# Fitting an antibody to an AMP-binding enzyme's C-terminal domain

The surface our binder covers is mostly loop, edged by short stretches of helix and strand. It belongs to an AMP-binding enzyme C-terminal domain-containing protein from Acidobacteriota.

Target sequence: MATGDKFFCDSEGYYHYCGRADDMLKVAGMWVSPMEVENALLGHPYIAEAAVVGATDERGLSYSVAHVVLRGNAQGSEKLAAEICEHVKARLVSYKVPREVRFCAELPKTVTGKIQRFKLRGA

Starting antibody Fv, heavy and light chains: VH: EVQLVQSGAEVKKPGASVKVSCEASGYNFAKRGINWVRQATGQGPEWMGWMLLKYDVIGYAQKFQGRVTLTGDTSISTAYMELSSLRSEDTAVYYCARLFPRRGLPNDLYFDLWGRGTLVTVSS VL: DIVMTQSPSILSASVGDRVTITCRASQTVKNYLAWYQQKPAEAPKLLIYKASSLYSGVPSRFSGSGSGTEFTLTISSLQPDDFGIYYCQQHYSSSINFGQGTKVEIK

The two are predicted to dock like this:
Amino acid sequence: MATGDKFFCDSEGYYHYCGRADDMLKVAGMWVSPMEVENALLGHPYIAEAAVVGATDERGLSYSVAHVVLRGNAQGSEKLAAEICEHVKARLVSYKVPREVRFCAELPKTVTGKIQRFKLRGA
Amino acid sequence: EVQLVQSGAEVKKPGASVKVSCEASGYNFAKRGINWVRQATGQGPEWMGWMLLKYDVIGYAQKFQGRVTLTGDTSISTAYMELSSLRSEDTAVYYCARLFPRRGLPNDLYFDLWGRGTLVTVSS
Amino acid sequence: DIVMTQSPSILSASVGDRVTITCRASQTVKNYLAWYQQKPAEAPKLLIYKASSLYSGVPSRFSGSGSGTEFTLTISSLQPDDFGIYYCQQHYSSSINFGQGTKVEIK
């Protein structure tokens, strides 16, 4: 495994190497670009930062999780999470909509300010 | 017409609390962010916090965390800001302001509708 | 919090002058910057949003420029109605921060 490589989990529970567009996820047998979903999330007026990662449920099925920092130091809510998903659904095809939205006070970053998505996986 | 109407000036002693109201008209109050900003004489505006009642969202500026409480009543389109443990440094004009997202400009957040302000004076 | 620093603190100018006010952010705010004008005993009024876009009803003598950490508000021909205090405000980060203000005095 090369340093810096990323993996995602498919619907059968197998991890796959994800190249440079690298953070590609496989959800319900279809490829999902975290960057595409993150850009849609950042179009939301109350989202300051977003990171999309893959996760695996107890049956081994892959799904996407959006980690979101809200503007104004806000704590999120289930109602806002649902509205954020509707925001993404209005802009992207349904399988690209995150199954889960998690609200965070901050996202993990390098000293240069790059988001460390690997710290969000398997948390 | 679209406006924000604030409660009148208040004089308080140190250690007391103050609750300022902000009544919205002419738009859907619950679906828009309401922000609170204060300004002491000779100083720049200072953001205190915001709320979005439709989605149960409330956020506080770190400086005011623990002393400010934002509430609202959608049935009368009114937001409230309560500041506790008042000190003389809390003497300021307190504004409510609407956060207005711009069409075609995601994450473009600014204050396009302001109340006239409420002077709160804290003196012994 | 992102520190917003304005210069100058006080600017005296004559009617008709070109006036420039600078705002510097302690870290990038991209173009998520607004400018407000405040007259005595009034609430701030929005002038410029998205660093360079003129808000509805604002005279065209006002313009904004810049991105990242350096921003400028320009009044191309100062009018008597333009005296007051000007503030920049960022909303790129999870917080919302204003500058300390620039007072424009008409000679």
């Amino acid at each position: 495994m090369a340093t810096g490589d990323k993996f995602f989990c498919d619907s059968e529970g197998y991890y796959h190497y994800c190249g440079r567009a690298d953070d590609m996820l496989k959800v319900a047998g279809m490829w999902v670009s975290p960057m595409e979903v993150e850009n849609a999330l950042l179009g939301h007026p109350y989202i300051a930062e977003a990171a999309v990662v893959g996760a695996t449920d107890e049956r081994g099925l892959s799904y996407s999780v959006a980690h979101v920092v809200l503007r104004g130091n806000a704590q999120g809510s289930e109602k806002l999470a649902a509205e954020i998903c509707e925001h993404v659904k209005a802009r992207l095809v349904s399988y690209k909509v995150p199954r889960e939205v998690r609200f965070c006070a901050e996202l993990p970053k390098t000293v240069t300010g790059k988001i460390q998505r690997f710290k969000l996986r398997g948390a | 017409e679209v406006q924000l109407v604030q409660s009148g000036a208040e004089v308080k002693k140190p250690g007391a609390s103050v609750k300022v109201s902000c009544e919205a008209s002419g738009y859907n109050f619950a679906k828009r962010g309401i922000n609170w900003v204060r300004q002491a004489t000779g100083q720049g505006p200072e953001w205190m916090g915001w709320m979005l009642l439709k989605y149960d969202v409330i956020g506080y500026a770190q400086k005011f965390q623990g002393r400010v409480t934002l509430t609202g009543d959608t049935s009368i389109s009114t937001a409230y800001m309560e500041l506790s443990s008042l000190r003389s440094e809390d003497t300021a004009v307190y504004y409510c302001a609407r956060l207005f997202p711009r069409r075609g400009l995601p994450n473009d957040l600014y204050f396009d509708l302001w109340g006239r302000g409420t002077l709160v004076t804290v003196s012994s | 919090d992102i520190v917003m620093t304005q210069s100058p603190s006080i600017l005296s100018a004559s009617v008709g002058d070109r006036v420039t006010i600078t705002c510097r952010a302690s870290q990038t705010v991209k173009n998520y910057l607004a400018w407000y004008q405040q007259k005595p005993a009034e609430a701030p009024k929005l002038l410029i949003y998205k660093a360079s876009s003129l808000y509805s009803g604002v005279p065209s003598r006002f313009s904004g420029s810049g991105s990242g950490t350096e921003f400028t508000l320009t009044i191309s021909s100062l009018q008597p109605d333009d005296f007051g205090i000007y503030y920049c405000q960022q909303h790129y980060s999870s917080s919302i921060n204003f500058g300390q203000g620039t007072k424009v005095e008409i000679k």

Numbering runs sequentially along each chain, following no antibody scheme. Every structure and binding effect here is computed, not measured. Each step edits the parent, the best design so far.

## Step 1: Heavy 54 and 109

Which way does predicted affinity move with glutamine in place of heavy Lys54 and tyrosine in place of heavy Leu109? Downward, so the parent stays.

Position 54 only grazes target Lys79 either way. In CDR-H3, the tyrosine trades leucine's contact with target Pro45 for Tyr46 and Arg71, while heavy Leu99 loses target Tyr46. The ring may displace useful packing, though neither edit is tested alone.

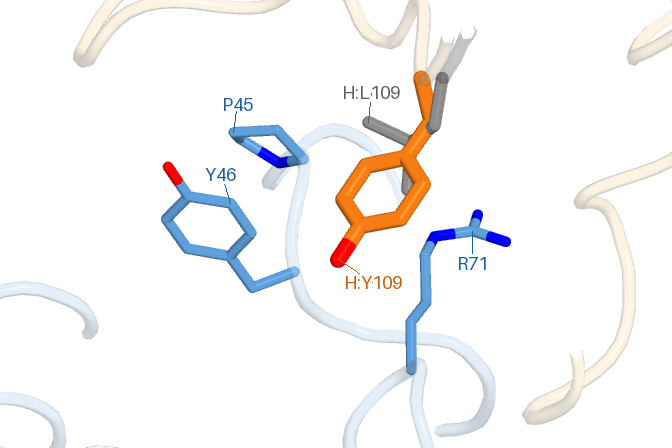
Tyrosine (orange) in place of heavy Leu109 (gray), with target Pro45, Tyr46 and Arg71 (blue). Here and below, any dashes link polar atoms that lie close in one sampled model; the text counts only contacts that most of the models share.

## Step 2: Heavy 103, light 92 and 96

Would proline in place of heavy Arg103, arginine in place of light Tyr92 and phenylalanine in place of light Ile96 help or hurt? They are predicted to help, and all three carry forward.

Ile96 has no steady contact, whereas Phe96 lies against target Arg71, a natural partner for an aromatic ring. Pro103 brushes target Arg91 where the arginine held nothing, and light 92 loses its backbone hydrogen bond to target Arg71. The ring is a plausible contributor, but the credit cannot be divided.

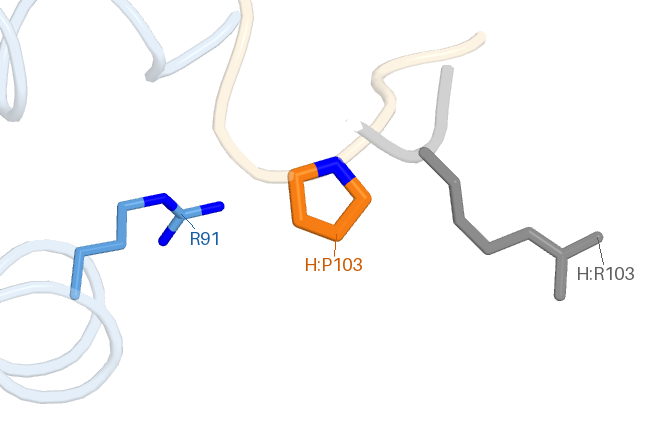
Proline in place of heavy Arg103 near target Arg91, with the old binder laid onto the new pose.

## Step 3: Heavy 32 and 56

Would tyrosine in place of heavy Arg32 and glutamate in place of heavy Asp56 weaken predicted binding? No, they strengthen it, and both join the parent.

Position 32 skims target Tyr46 before and after. In CDR-H2, Glu56 keeps the salt bridge to target Lys79 and also rests against that lysine. Its extra methylene may improve the fit, though the tyrosine could contribute too.

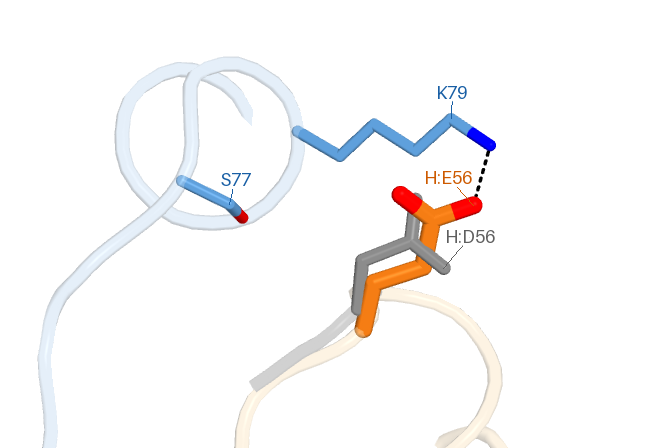
Glutamate in place of heavy Asp56, with target Ser77 and Lys79.

## Step 4: Heavy 33 and light 96

How would you rate alanine in place of heavy Gly33 with tyrosine in place of light Phe96? The pair hurts predicted binding badly and is dropped.

Tyr96 only grazes target Arg71 and Gly72, giving up phenylalanine's packing against Arg71. Position 33 stays at the fringe of target Tyr46, which loses heavy Asn35 and Leu99 despite gains elsewhere. Either the added hydroxyl or the added methyl may be hard to accommodate.

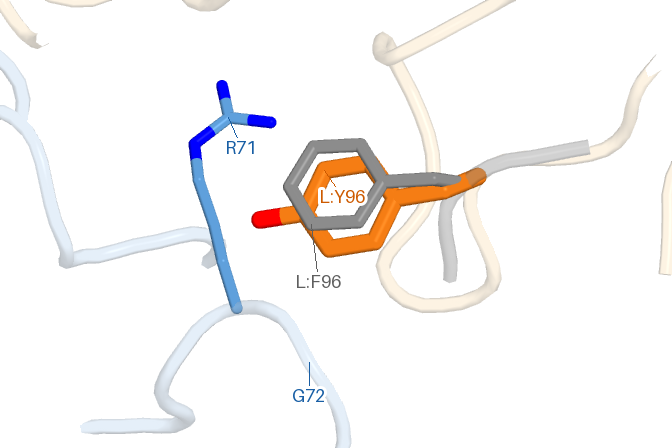
Tyrosine in place of light Phe96 near target Arg71 and Gly72, with the old binder laid onto the new pose.

## Step 5: Heavy 52 and light 96

Is isoleucine in place of both heavy Leu52 and light Phe96 beneficial, detrimental or neutral? Detrimental, by prediction, so the parent stands.

Ile52 meets target Tyr46 as leucine does, but Ile96 makes no steady contact. Heavy Asn35 and Leu99 lose target Tyr46, and heavy Val57 loses target Gly76. The missing ring is a likely cause, although isoleucine's branching at 52 may also matter.

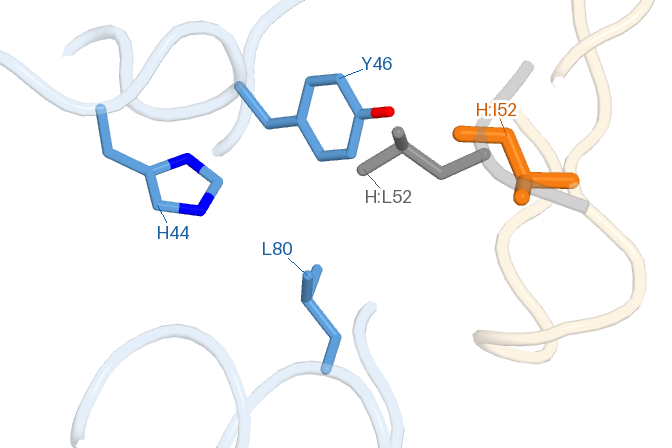
Isoleucine in place of heavy Leu52, with target His44, Tyr46 and Leu80.

## Step 6: Heavy 52 and 101, light 96

Where does modelled affinity go with serine in place of heavy Leu52, alanine in place of heavy Pro101 and isoleucine in place of light Phe96? Steeply down, and none is kept.

Ser52 still touches target Tyr46, and Ala101 sits closer against target Pro45, but Ile96 again loses target Arg71. New backbone bonds form while heavy Leu99 and Leu109 lose packing. Smaller side chains and a looser CDR-H3 may compound the loss of the ring.

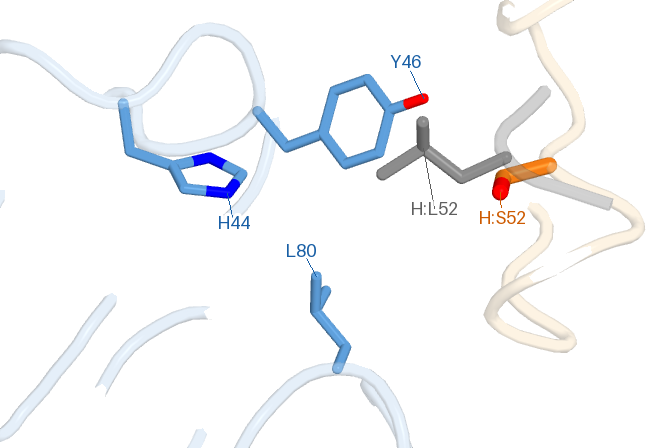
Serine in place of heavy Leu52, with target His44, Tyr46 and Leu80.

## Step 7: Heavy 56

Does tyrosine in place of heavy Glu56 help or hurt? It greatly hurts the predicted interaction, so glutamate stays.

The salt bridge and packing with target Lys79 vanish, and tyrosine finds no steady partner. Neighbouring heavy Tyr55 and Val57 lose target Ser77 and Gly76, respectively. This single edit suggests that the charge pair anchors CDR-H2, and that new backbone bonds elsewhere cannot replace it.

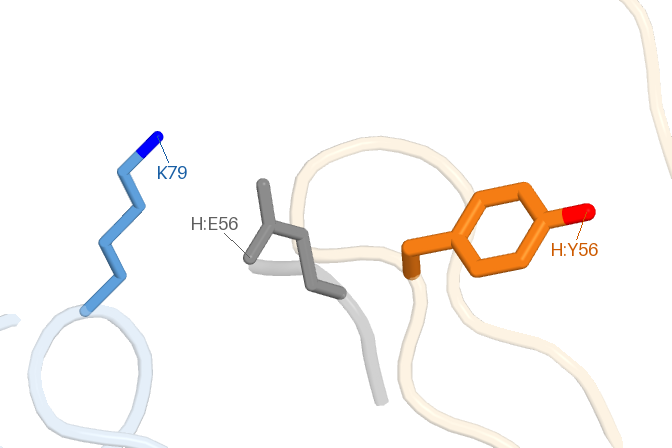
Tyrosine in place of heavy Glu56, with target Lys79.

## Step 8: Light 91

Would a variant with leucine in place of light His91 bind less well? No, it is predicted to bind better and becomes the parent.

Position 91, in CDR-L3, loses its backbone hydrogen bond to target Arg71 and now only grazes it. The pose shifts: heavy Trp50 moves its packing and hydrogen bond from target Arg71 to Gly72, and heavy Ile58 pairs backbones with target Gln75. Leucine's own contacts do not explain the gain, which may come from this reseating.

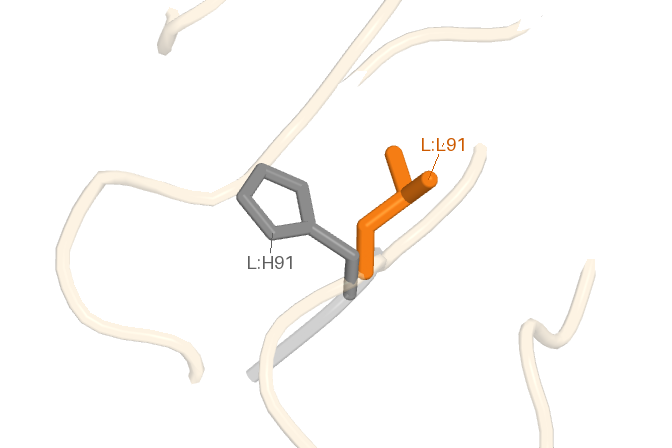
Leucine in place of light His91, with the old binder laid onto the new pose.

## Step 9: Light 92

How does tyrosine in place of light Arg92 rate? About neutral for predicted binding, so arginine remains.

In the current pose, both residues bond to target Arg71 through their own backbone, which probably explains why the side chain matters little.

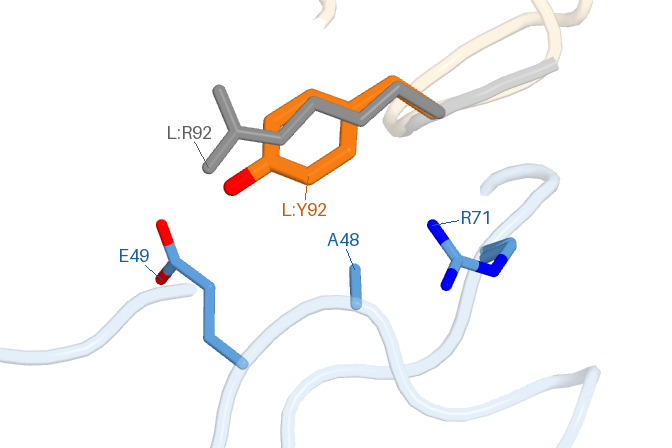
Tyrosine in place of light Arg92, with target Ala48, Glu49 and Arg71.

## Step 10: Light 96

Which word suits histidine in place of light Phe96: beneficial, detrimental or neutral? Strongly detrimental to computed binding, and phenylalanine stays.

Phenylalanine now lies against both target Arg71 and Gly72. Histidine keeps Gly72 and bonds to its backbone, but lets go of Arg71. Together with the tyrosine and isoleucine variants, this suggests a preference for a nonpolar aromatic ring.

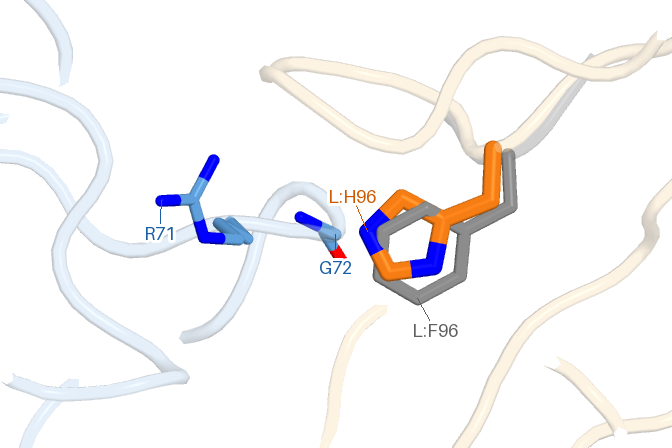
Histidine in place of light Phe96, with target Arg71 and Gly72.

## Step 11: Heavy 109

In which direction does aspartate in place of heavy Leu109 push predicted affinity? Far downward, so leucine is retained.

Leucine touches target Pro45, Tyr46 and Arg71. Aspartate forms a salt bridge with Arg71 but abandons the other two. Heavy Asn107 and light Tyr32 also lose their hydrogen bonds to target Leu42 and Arg71, respectively. The bridge apparently cannot repay the lost packing and the cost of stripping water from a charge.

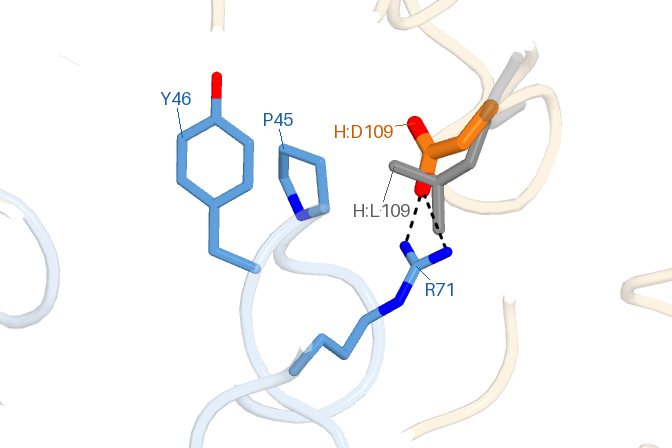
Aspartate in place of heavy Leu109, with target Pro45, Tyr46 and Arg71.

## Step 12: Heavy 56, 59 and 107

Would serine in place of heavy Glu56, isoleucine in place of heavy Gly59 and valine in place of heavy Asn107 help or hurt? They are predicted to hurt severely and are discarded.

The variant cannot be placed reliably, so its contacts are unknown. In the parent, Glu56 pairs with target Lys79, Gly59 skims target Gly72 through Ala74, and Asn107 touches target Pro45 and bonds to the backbone of target Leu42. Lost polar anchors and added bulk could each contribute.

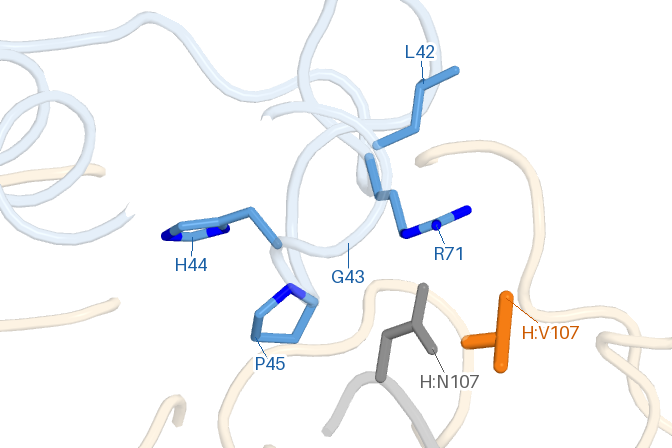
Valine in place of heavy Asn107 near target Leu42, Gly43 and Pro45, with the variant laid onto the earlier design's pose.

## Step 13: Heavy 52 and 106

Would asparagine in place of heavy Leu52 and glycine in place of heavy Pro106 lower predicted affinity? No, they raise it, and both carry forward.

Asn52 keeps leucine's contact with target Tyr46 and adds a hydrogen bond. Heavy Gly33 gains a backbone bond to that tyrosine as heavy Pro101 loses one. Position 106 stays peripheral, near target Gly43 and Pro45. An amide of roughly leucine's size may suit Tyr46, though glycine's flexibility could also help.

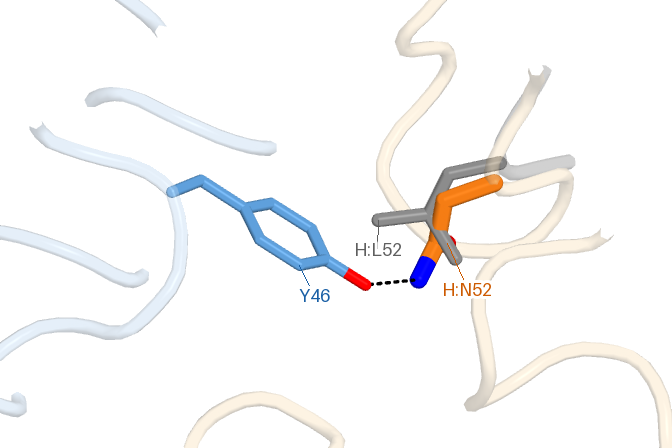
Asparagine in place of heavy Leu52, with target Tyr46.

## Step 14: Heavy 58 and 103

How would you rate lysine in place of heavy Ile58 with phenylalanine in place of heavy Pro103? They hurt predicted binding, and the parent stays.

Position 58 keeps its backbone pairing with target Gln75. Pro103 by now rests against target His44, Tyr46 and Glu83, and phenylalanine extends this to Pro45 and Leu80. These contacts do not explain the decline; lost loop rigidity or the new charge might.

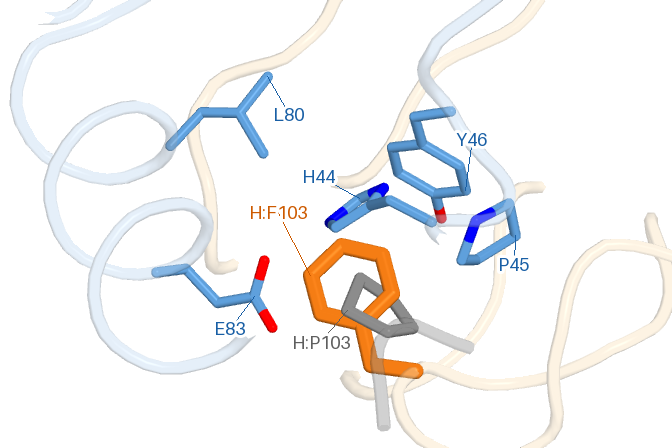
Phenylalanine in place of heavy Pro103, with target His44, Pro45, Tyr46, Leu80 and Glu83.

## What this target wants

The best design comes from step 13, with a confidently modelled interface and far better predicted binding than the start. It carries heavy Tyr32, Asn52, Glu56, Pro103 and Gly106, and light Leu91, Arg92 and Phe96.

Final sequences: VH: EVQLVQSGAEVKKPGASVKVSCEASGYNFAKYGINWVRQATGQGPEWMGWMNLKYEVIGYAQKFQGRVTLTGDTSISTAYMELSSLRSEDTAVYYCARLFPRPGLGNDLYFDLWGRGTLVTVSS VL: DIVMTQSPSILSASVGDRVTITCRASQTVKNYLAWYQQKPAEAPKLLIYKASSLYSGVPSRFSGSGSGTEFTLTISSLQPDDFGIYYCQQLRSSSFNFGQGTKVEIK

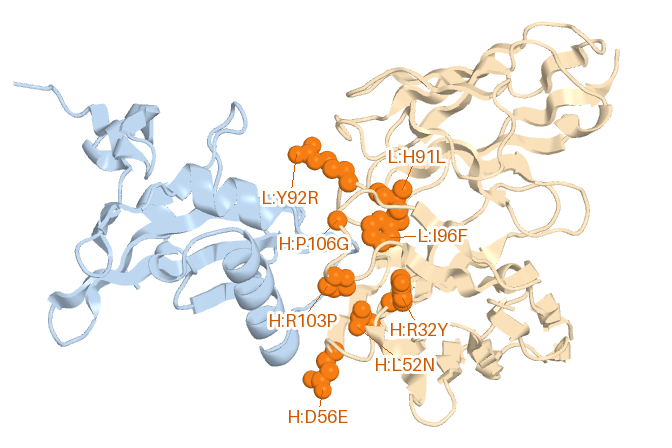
The final complex, with the target pale blue, the binder pale orange and side chains that differ from the start as orange spheres.

The predictions favor an acid at heavy 56 facing target Lys79, a nonpolar aromatic ring at light 96 against target Arg71 and Gly72, and leucine at heavy 109 against target Pro45 and Arg71. They also favor leucine at light 91, perhaps through the pose, while light 92 accepts arginine or tyrosine.

Around target Tyr46, the favored model combines packing from heavy Trp50, Leu99 and Pro103 with hydrogen bonds from heavy Asn52 and Gly33, though none is tested alone. Backbone bonds along target Arg71 to Ser77 help complete the interface.

The predictions argue against removing the acid at heavy 56, putting a polar ring at light 96, or placing an acid at heavy 109. At those last two positions, a new hydrogen bond or salt bridge does not make up for lost packing.